Biochemist: The target is acyl carrier protein from Pseudomonadota: MSTLQTIQRMIGEQFELKLEDLVPDATLESLGLDSLSVIEFMFNIEDEFKIKLSNELLENIKTLQDVVNIIDKQVAEQHGKAE

The starting nanobody is: QVQLVESGGGLVQAGGSLRLSCAASGRGFIYPRMGWYRQAPGKQRELVAAITYSGYPRYGDFVKGRFTISRGNAKNTVYLQMNSLSVEDTAVYYCAARAIPPGFTIGSYGLIKTYWGQGTQVTVSS

Predicted complex (target, then binder):
């Protein structure tokens, strides 16, 4: 499953949203997520992808695609250590 | 600051049930995530179940519908109903919570700490 598909499943299940509304350029705000909801979702992302997220990474998130891009980058950086 | 107090562990025969509970004691804190992890001897600590403030649950794959997590937000208490227990469920079970202090914003996300209980032993005999 792609990162986008995984995120769409997680948001749809967690917040009871329809997949058809979870387009990549949809903003978290337009989906009705307040700050607490975003925090709860980000904790579930950390668990799902086994990554750590920081406030600097989250400050610039607006859309679902932004979330996907951050996850892919953090998975690569945190799981793919060079040695 | 925040303390987590577990109860409900013990010895049970295979096929039996236990109910764990855990209360968080932080004045003015909100707990966007509460849950349970377990660790058997020689194994890594693993997620059993977690639940959001709004009540959305998440379970580890090994749970397979046998456990149910719930929470009471008025007393910041999380519960784990464990049914159909087997010897493979023998472990120390740890309550865990993420805690938001008063005045939190998304910019403080990295400051949200995970608090852990002391653990309660669950032993399943055959």
């Amino acid at each position: 499953m792609s990162t986008l598909q995984t995120i769409q499943r997680m948001i749809g299940e967690q917040f009871e949203l329809k997949l058809e509304d979870l387009v990549p350029d949809a903003t978290l705000e337009s989906l009705g997520l307040d700050s607490l909801s975003v925090i709860e979702f980000m904790f579930n992302i950390e668990d799902e992808f086994k990554i750590k997220l920081s406030n600097e990474l989250l400050e610039n998130i607006k859309t679902l695609q932004d979330v996907v891009n951050i996850i892919d980058k953090q998975v690569a950086e945190q799981h793919g250590k060079a040695e | 600051q925040v303390q987590l107090v577990e109860s409900g562990g013990g010895l049970v025969q295979a096929g039996g049930s236990l109910r764990l509970s855990c209360a968080a004691s932080g004045r003015g804190f909100i707990y966007p995530r509460m849950g349970w992890y377990r660790q058997a001897p020689g194994k890594q600590r693993e997620l059993v179940a977690a639940i959001t403030y709004s009540g959305y649950p998440r379970y580890g794959d090994f749970v397979k519908g046998r456990f149910t997590i719930s929470r009471g937000n008025a007393k910041n208490t999380v519960y784990l109903q464990m049914n159909s227990l087997s010897v493979e469920d023998t472990a120390v079970y740890y309550c865990a919570a993420r805690a938001i202090p008063p005045g939190f914003t998304i910019g403080s996300y990295g400051l949200i700490k995970t608090y852990w209980g002391q653990g309660t032993q669950v032993t399943v005999s055959s």

Structural biologist: All the structures and effects on binding here are computed, and none has been tested experimentally.

Biochemist: The first step is R58Y with R98K. Binder R58 forms a salt bridge with target E48, while binder R98 pairs with target E46 and rests on F43. Would you expect these mutations to destabilise the complex?

Structural biologist: No, it is likely stabilised, and this becomes the current lead. Y58 lies against target N44, D47 and E48, hydrogen bonding to E48's backbone and side chain. K98 keeps only F43. The tyrosine's broader fit may outweigh the lost salt bridges, though neither mutation is isolated.

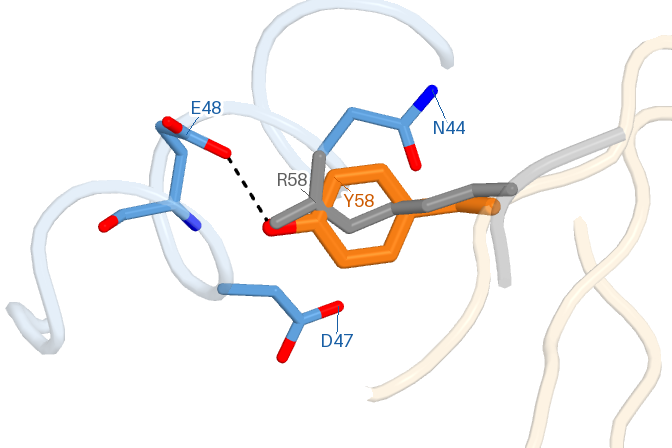
R58Y beside target N44, D47 and E48, with the old side chain gray, the new orange and target residues blue. The close-ups each come from a single predicted structure, whose polar contacts are dashed; the discussion ignores those that don't recur across predictions.

Biochemist: Binder P32 rests on target E40, which binder S54 grazes. Is binding gained or reduced with P32R and S54Y?

Structural biologist: Greatly reduced, the prediction says, with no reliable binding arrangement. Both replacements are bulkier and may crowd E40, despite arginine's complementary charge.

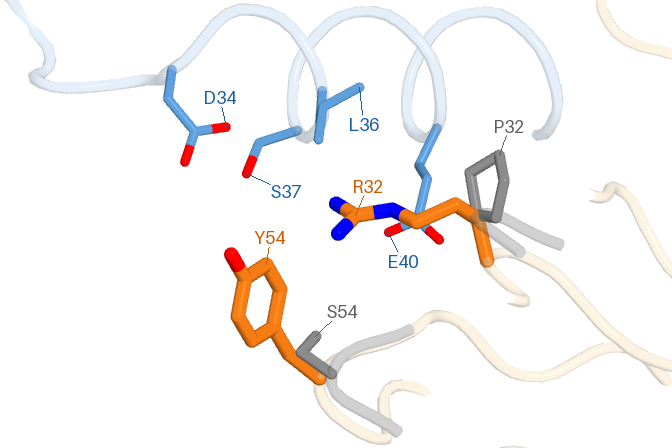
P32R and S54Y near target D34, L36, S37 and E40.

Biochemist: Binder T52 contacts target E40, and I112 meets target I39 and F43. How does T52L with I112A compare with the current lead?

Structural biologist: It probably underperforms by far, and its placement is uncertain. Alanine may be too short to cover that hydrophobic patch, though the leucine could contribute.

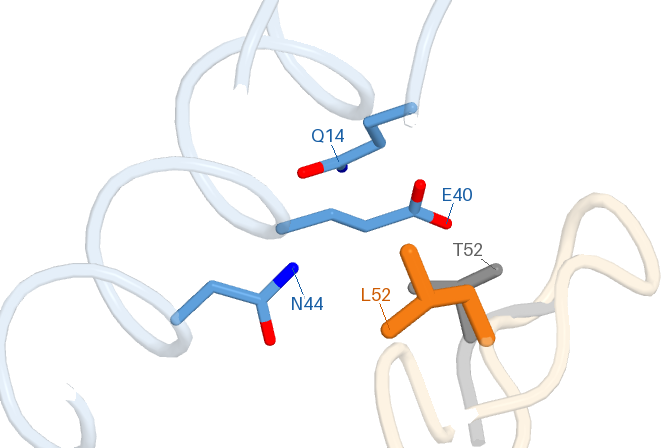
T52L near target Q14, E40 and N44.

Biochemist: Binder Y58 spans target N44, D47 and E48, while T105 brushes target I39. Would Y58H with T105Y destabilise the complex?

Structural biologist: Yes, likely severely. No dependable structure emerges. Histidine may not reach tyrosine's hydrogen-bond partners, or the new ring at 105 may disturb CDR3.

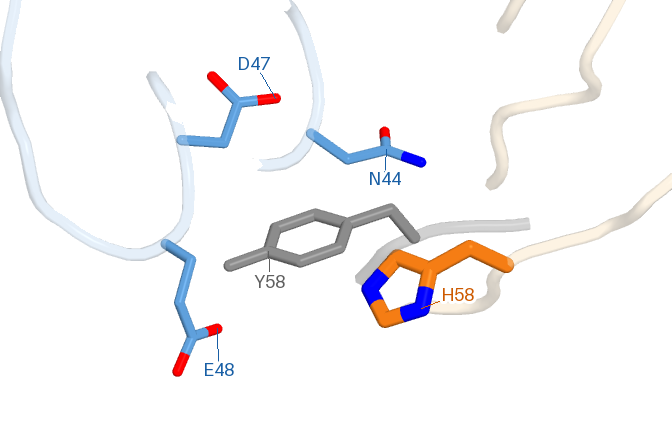
Y58H beside target N44, D47 and E48.

Biochemist: Is binding gained or reduced when T52L, at target E40, accompanies Y58R, replacing the ring on target N44, D47 and E48?

Structural biologist: Predicted binding is reduced. L52 touches target Q14 and E40, and R58 regains the E48 salt bridge but gives up the ring's wider contacts, a plausible cause. Since L52 can be accommodated here, I112A looks more suspect in the earlier pairing.

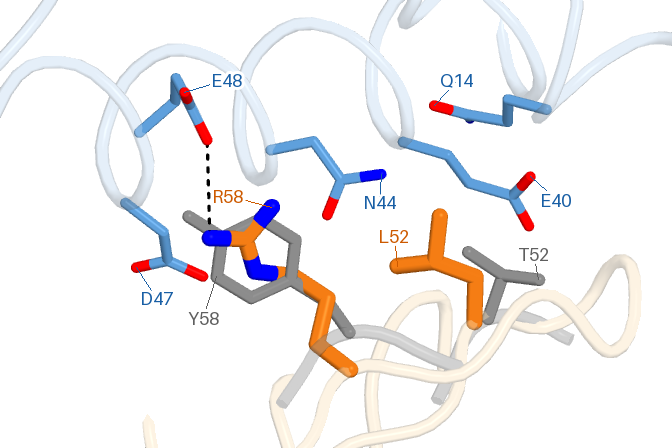
Y58R and T52L near target Q14, E40, N44, D47 and E48.

Biochemist: Evaluate P32Y with Y58F against the current lead. The proline sits on target E40, and the tyrosine hydrogen bonds to target E48.

Structural biologist: It probably falls far short, with no trustworthy placement. Phenylalanine lacks the hydrogen-bonding hydroxyl, but a large ring at 32 could equally be responsible.

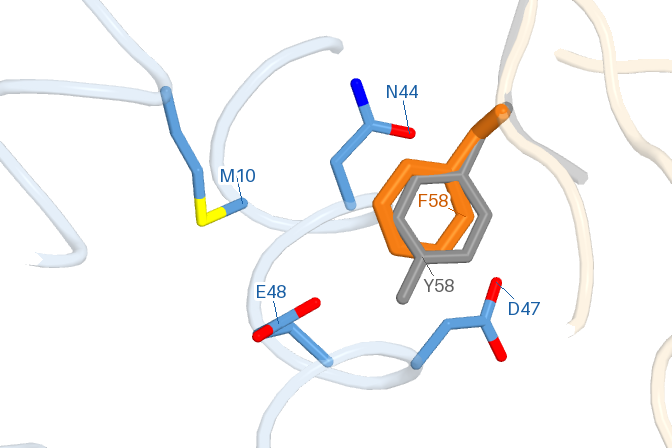
Y58F near target M10, N44, D47 and E48.

Biochemist: Binder K98 leans on target F43, and I100 skims target L36 and I39. Would you expect K98L with I100L to destabilise the complex?

Structural biologist: Yes, it is likely much less stable, and the contacts cannot be assigned. Leucine seems chemically suited to this patch, so side-chain reach or CDR3 shape may be the problem.

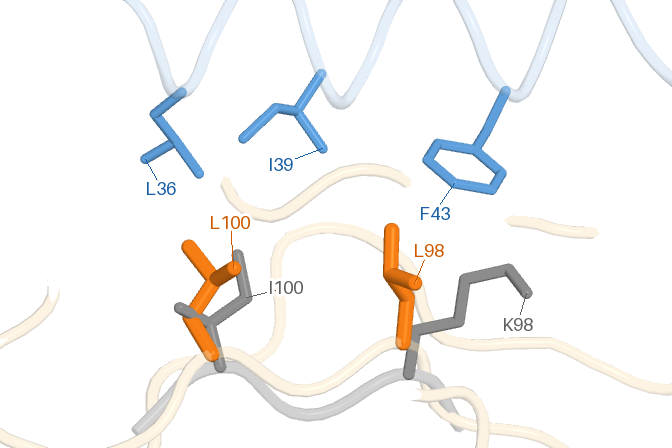
K98L and I100L near target L36, I39 and F43.

Biochemist: Binder R33 touches target F43, hydrogen bonds to N44 and forms a salt bridge with D47. Its neighbour P32 meets target E40. Is binding gained or reduced with P32K and R33V?

Structural biologist: Sharply reduced in the prediction, without a settled arrangement. Valine cannot supply arginine's polar interactions, and a positive charge next door apparently doesn't compensate.

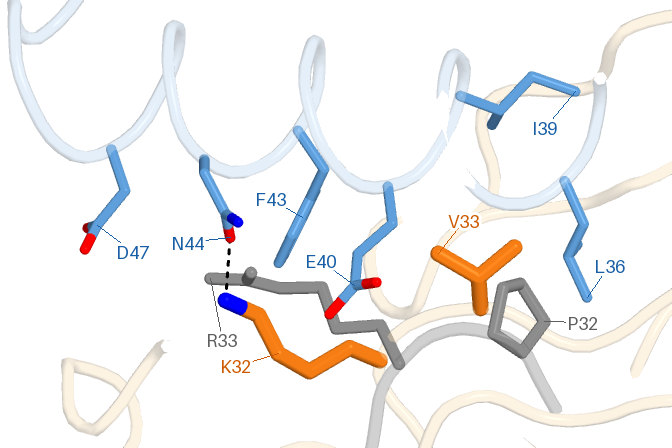
R33V and P32K near target L36, I39, E40, F43, N44 and D47.

Biochemist: Binder Y109 nestles among target I39, M42, F43, L53, N55 and L58, hydrogen bonding to E46. How does Y109F fare alongside R33T, which replaces target D47's partner?

Structural biologist: Probably far worse than the current lead, with no clear docking position. The ring survives, but neither replacement can reproduce the bond to its acidic partner, which may explain the drop.

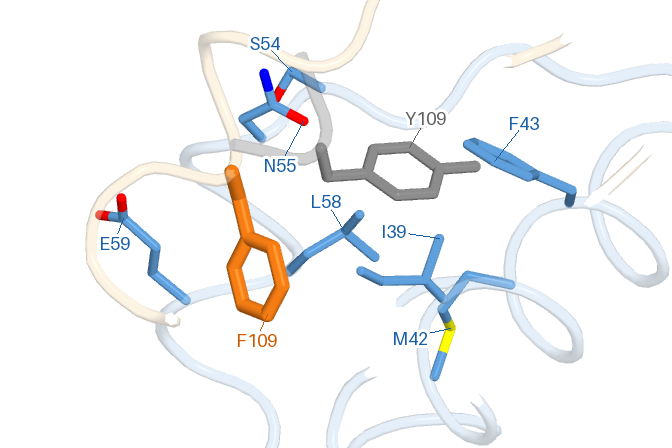
Y109F among target I39, M42, F43, S54, N55, L58 and E59.

Biochemist: Binder K98 and I112 both contact target F43, and the isoleucine also reaches I39. Would K98Y with I112M destabilise the complex?

Structural biologist: Yes, likely by a lot. Y98 still meets F43, but M112 leaves it and only grazes target I39 and N55. Binder R33 also loses its hydrogen bond to target N44. Despite new contacts elsewhere, the fit around F43 seems poorer.

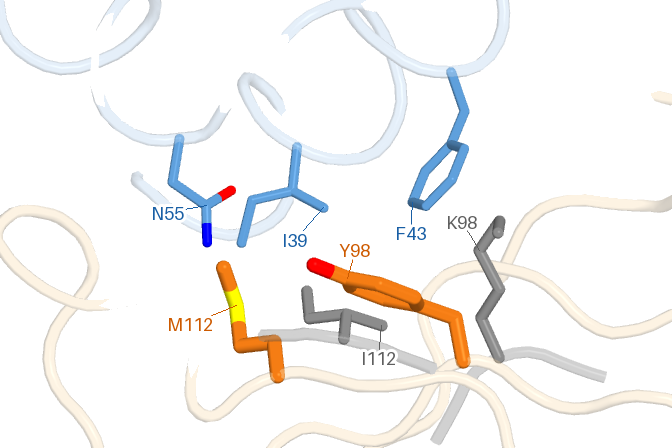
I112M and K98Y near target I39, F43 and N55.

Biochemist: Binder T52 rests on target E40, and Y56 on target E13 and Q14. Is binding gained or reduced with T52R and Y56V?

Structural biologist: Expected binding falls steeply, and the binder has no reliable position. Arginine may be too large despite the nearby acid, while valine gives up the ring's broad face.

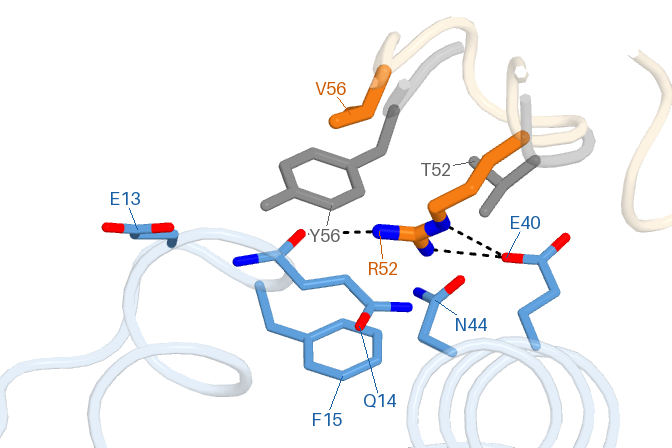
T52R and Y56V near target E13, Q14, F15, E40 and N44.

Biochemist: Evaluate I106L with Y109V. Binder I106 touches target V38, while Y109 reaches target M42, F43, E46 and their neighbours.

Structural biologist: It probably underperforms the current lead. L106 shifts to target S35 and I39. V109 contacts target I39, N55, L58 and E59 but loses M42, F43, L53 and the E46 hydrogen bond, suggesting that valine underfills the site.

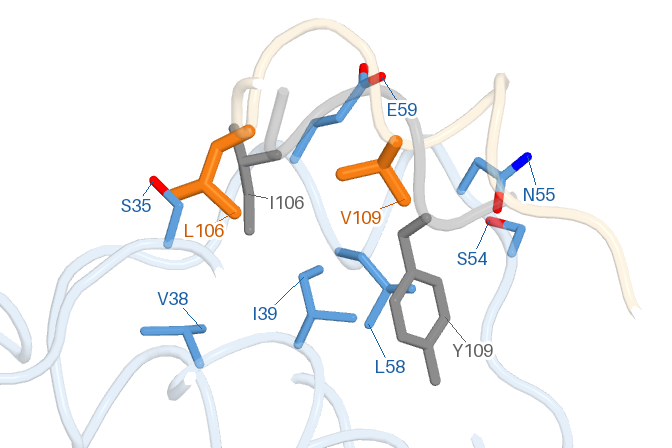
Y109V and I106L near target S35, V38, I39, S54, N55, L58 and E59.

Biochemist: Binder Y53 makes a backbone hydrogen bond to target E40, and F104 lies on target L36 and I39. Would Y53I with F104V destabilise the complex?

Structural biologist: No, it is likely stabilised, and both mutations join the current lead. I53 keeps the backbone bond and adds contact with L36, while V104 has no consistent partner. Isoleucine against leucine is a plausible hydrophobic gain, but either mutation could be responsible.

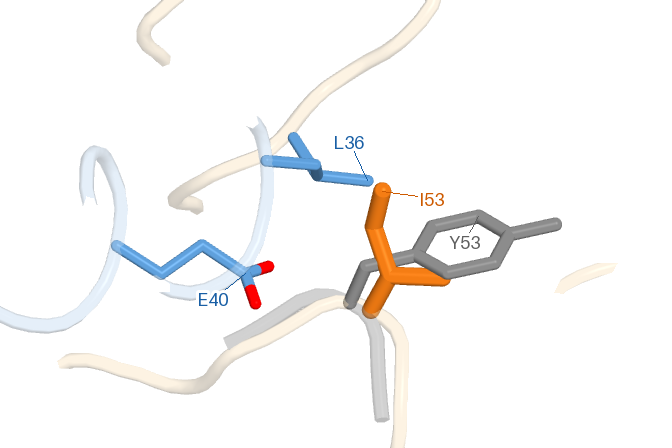
Y53I beside target L36 and E40.

Biochemist: Binder R33 and Y58 together engage target F43, N44, D47 and E48. Is binding gained or reduced with R33G and Y58F?

Structural biologist: Modelled binding is greatly reduced, and the nanobody sits differently. G33 just brushes target L36 and I39, while F58 lands on S35 and I39. The lost polar groups may help set the binder's orientation.

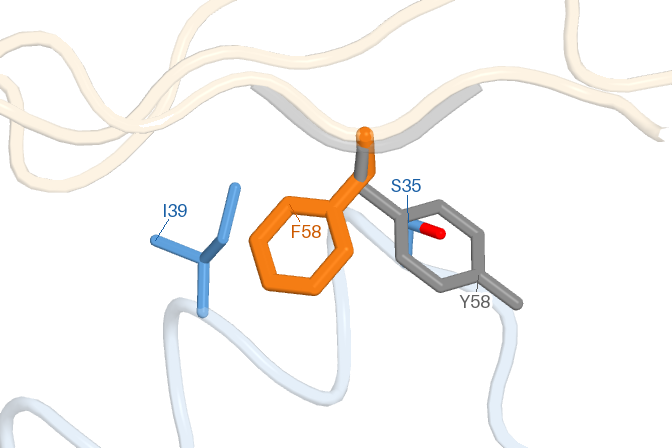
Y58F near target S35 and I39, with the earlier binder superimposed on the variant.

Biochemist: How does Y56F with I112V compare with the current lead? Binder Y56 covers target E13 and Q14, and I112 meets target I39 and F43.

Structural biologist: It probably outperforms it, so both are carried forward. F56 keeps the same partners, suggesting the hydroxyl is dispensable, and V112 retains F43. Binder P32 now also reaches F43 and V104 meets target S35 and L36, although I106 leaves L36 and Y109 loses a backbone hydrogen bond to target N55. Modest trimming may let the loops settle better.

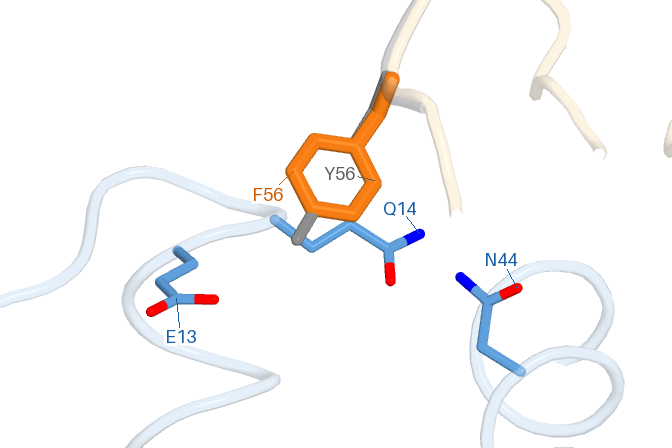
Y56F beside target E13, Q14 and N44.

Biochemist: Binder Y58 still spans target N44, D47 and E48, and K98 touches target F43. Would restoring the arginines, Y58R and K98R, destabilise the complex?

Structural biologist: Yes, likely severely, leaving no credible arrangement. That supports the first step, although the contacts don't explain why the starting design docks with these same arginines.

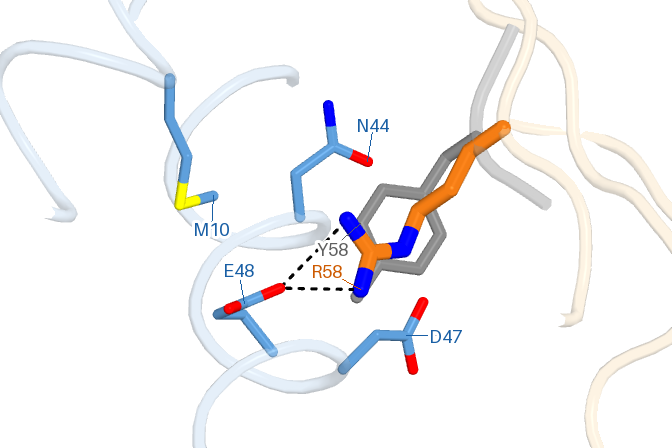
Y58R near target M10, N44, D47 and E48.

Biochemist: Binder I106 now contacts target V38, L58 and E59, while G107 skims target N55 and E59. Is binding gained or reduced with I106P and G107R?

Structural biologist: Much reduced, as predicted by the model. Both new residues only graze target S35 and I39, with P106 also brushing L36. Adding proline and removing glycine both restrict the backbone, which may distort this stretch of CDR3.

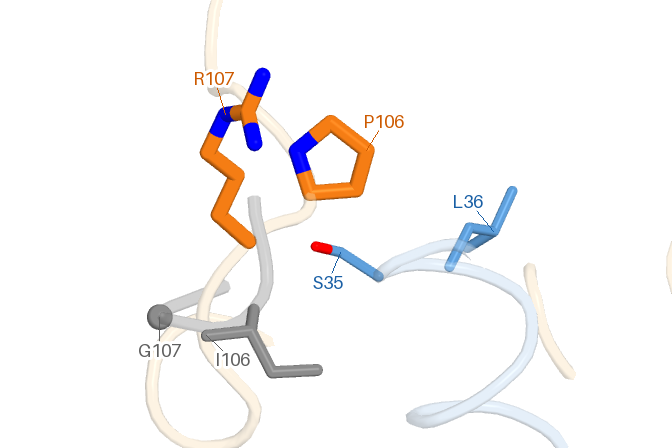
I106P and G107R near target S35 and L36, with the earlier binder superimposed on the variant.

Biochemist: Evaluate F56T with I106Y. Binder F56 lies over target E13 and Q14, and I106 against target V38, L58 and E59.

Structural biologist: It probably trails the current lead badly, with no convincing placement. Threonine may cover too little at 56, and tyrosine may be too bulky at 106.

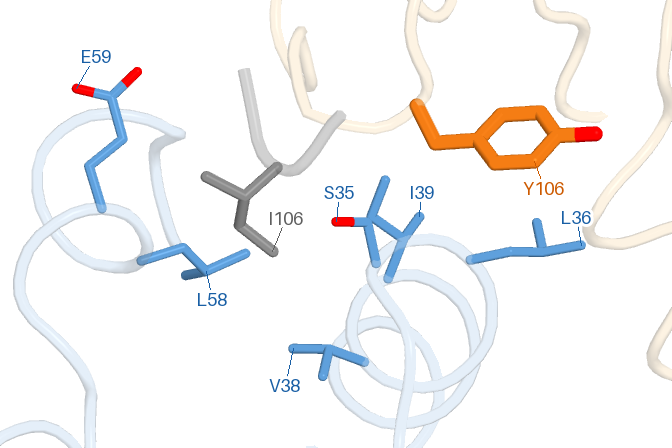
I106Y near target S35, L36, V38, I39, L58 and E59, with the variant superimposed on the earlier design.

Biochemist: Which design comes out best overall?

Structural biologist: The one carrying Y53I, Y56F, R58Y, R98K, F104V and I112V, predicted to be far better than the start: QVQLVESGGGLVQAGGSLRLSCAASGRGFIYPRMGWYRQAPGKQRELVAAITISGFPYYGDFVKGRFTISRGNAKNTVYLQMNSLSVEDTAVYYCAAKAIPPGVTIGSYGLVKTYWGQGTQVTVSS

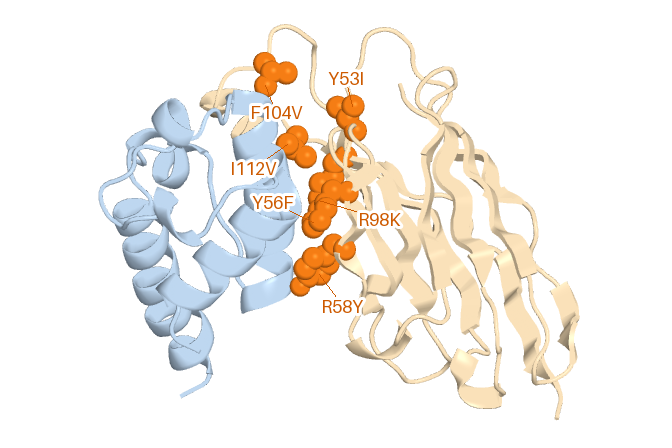
The whole final complex, with the target pale blue, the binder pale orange and side chains that differ from the start as orange spheres.

Biochemist: What does this target want from a binder?

Structural biologist: The predictions favor hydrophobic coverage around target I39 and F43, bordered by polar bonds to acidic residues. Binder Y109 supplies both, with a large ring and a hydrogen bond to target E46. Binder R33 engages target N44 and D47, and Y58 bonds to target E48. Around F43, the preferred binder residues are proline at 32, lysine at 98 and a branched aliphatic such as valine at 112. Elsewhere, they are compact T52 at target E40, aliphatic I53 at target L36, an aromatic ring at 56 over target E13 and Q14, and I106 followed by flexible G107.

The predictions disfavor bulk at binder positions 32 and 52, stripping the polar groups from 33, 58 or 109, and adding positive charge simply because the target is acidic. Since the mutations come in pairs, each preference at a single position remains an inference.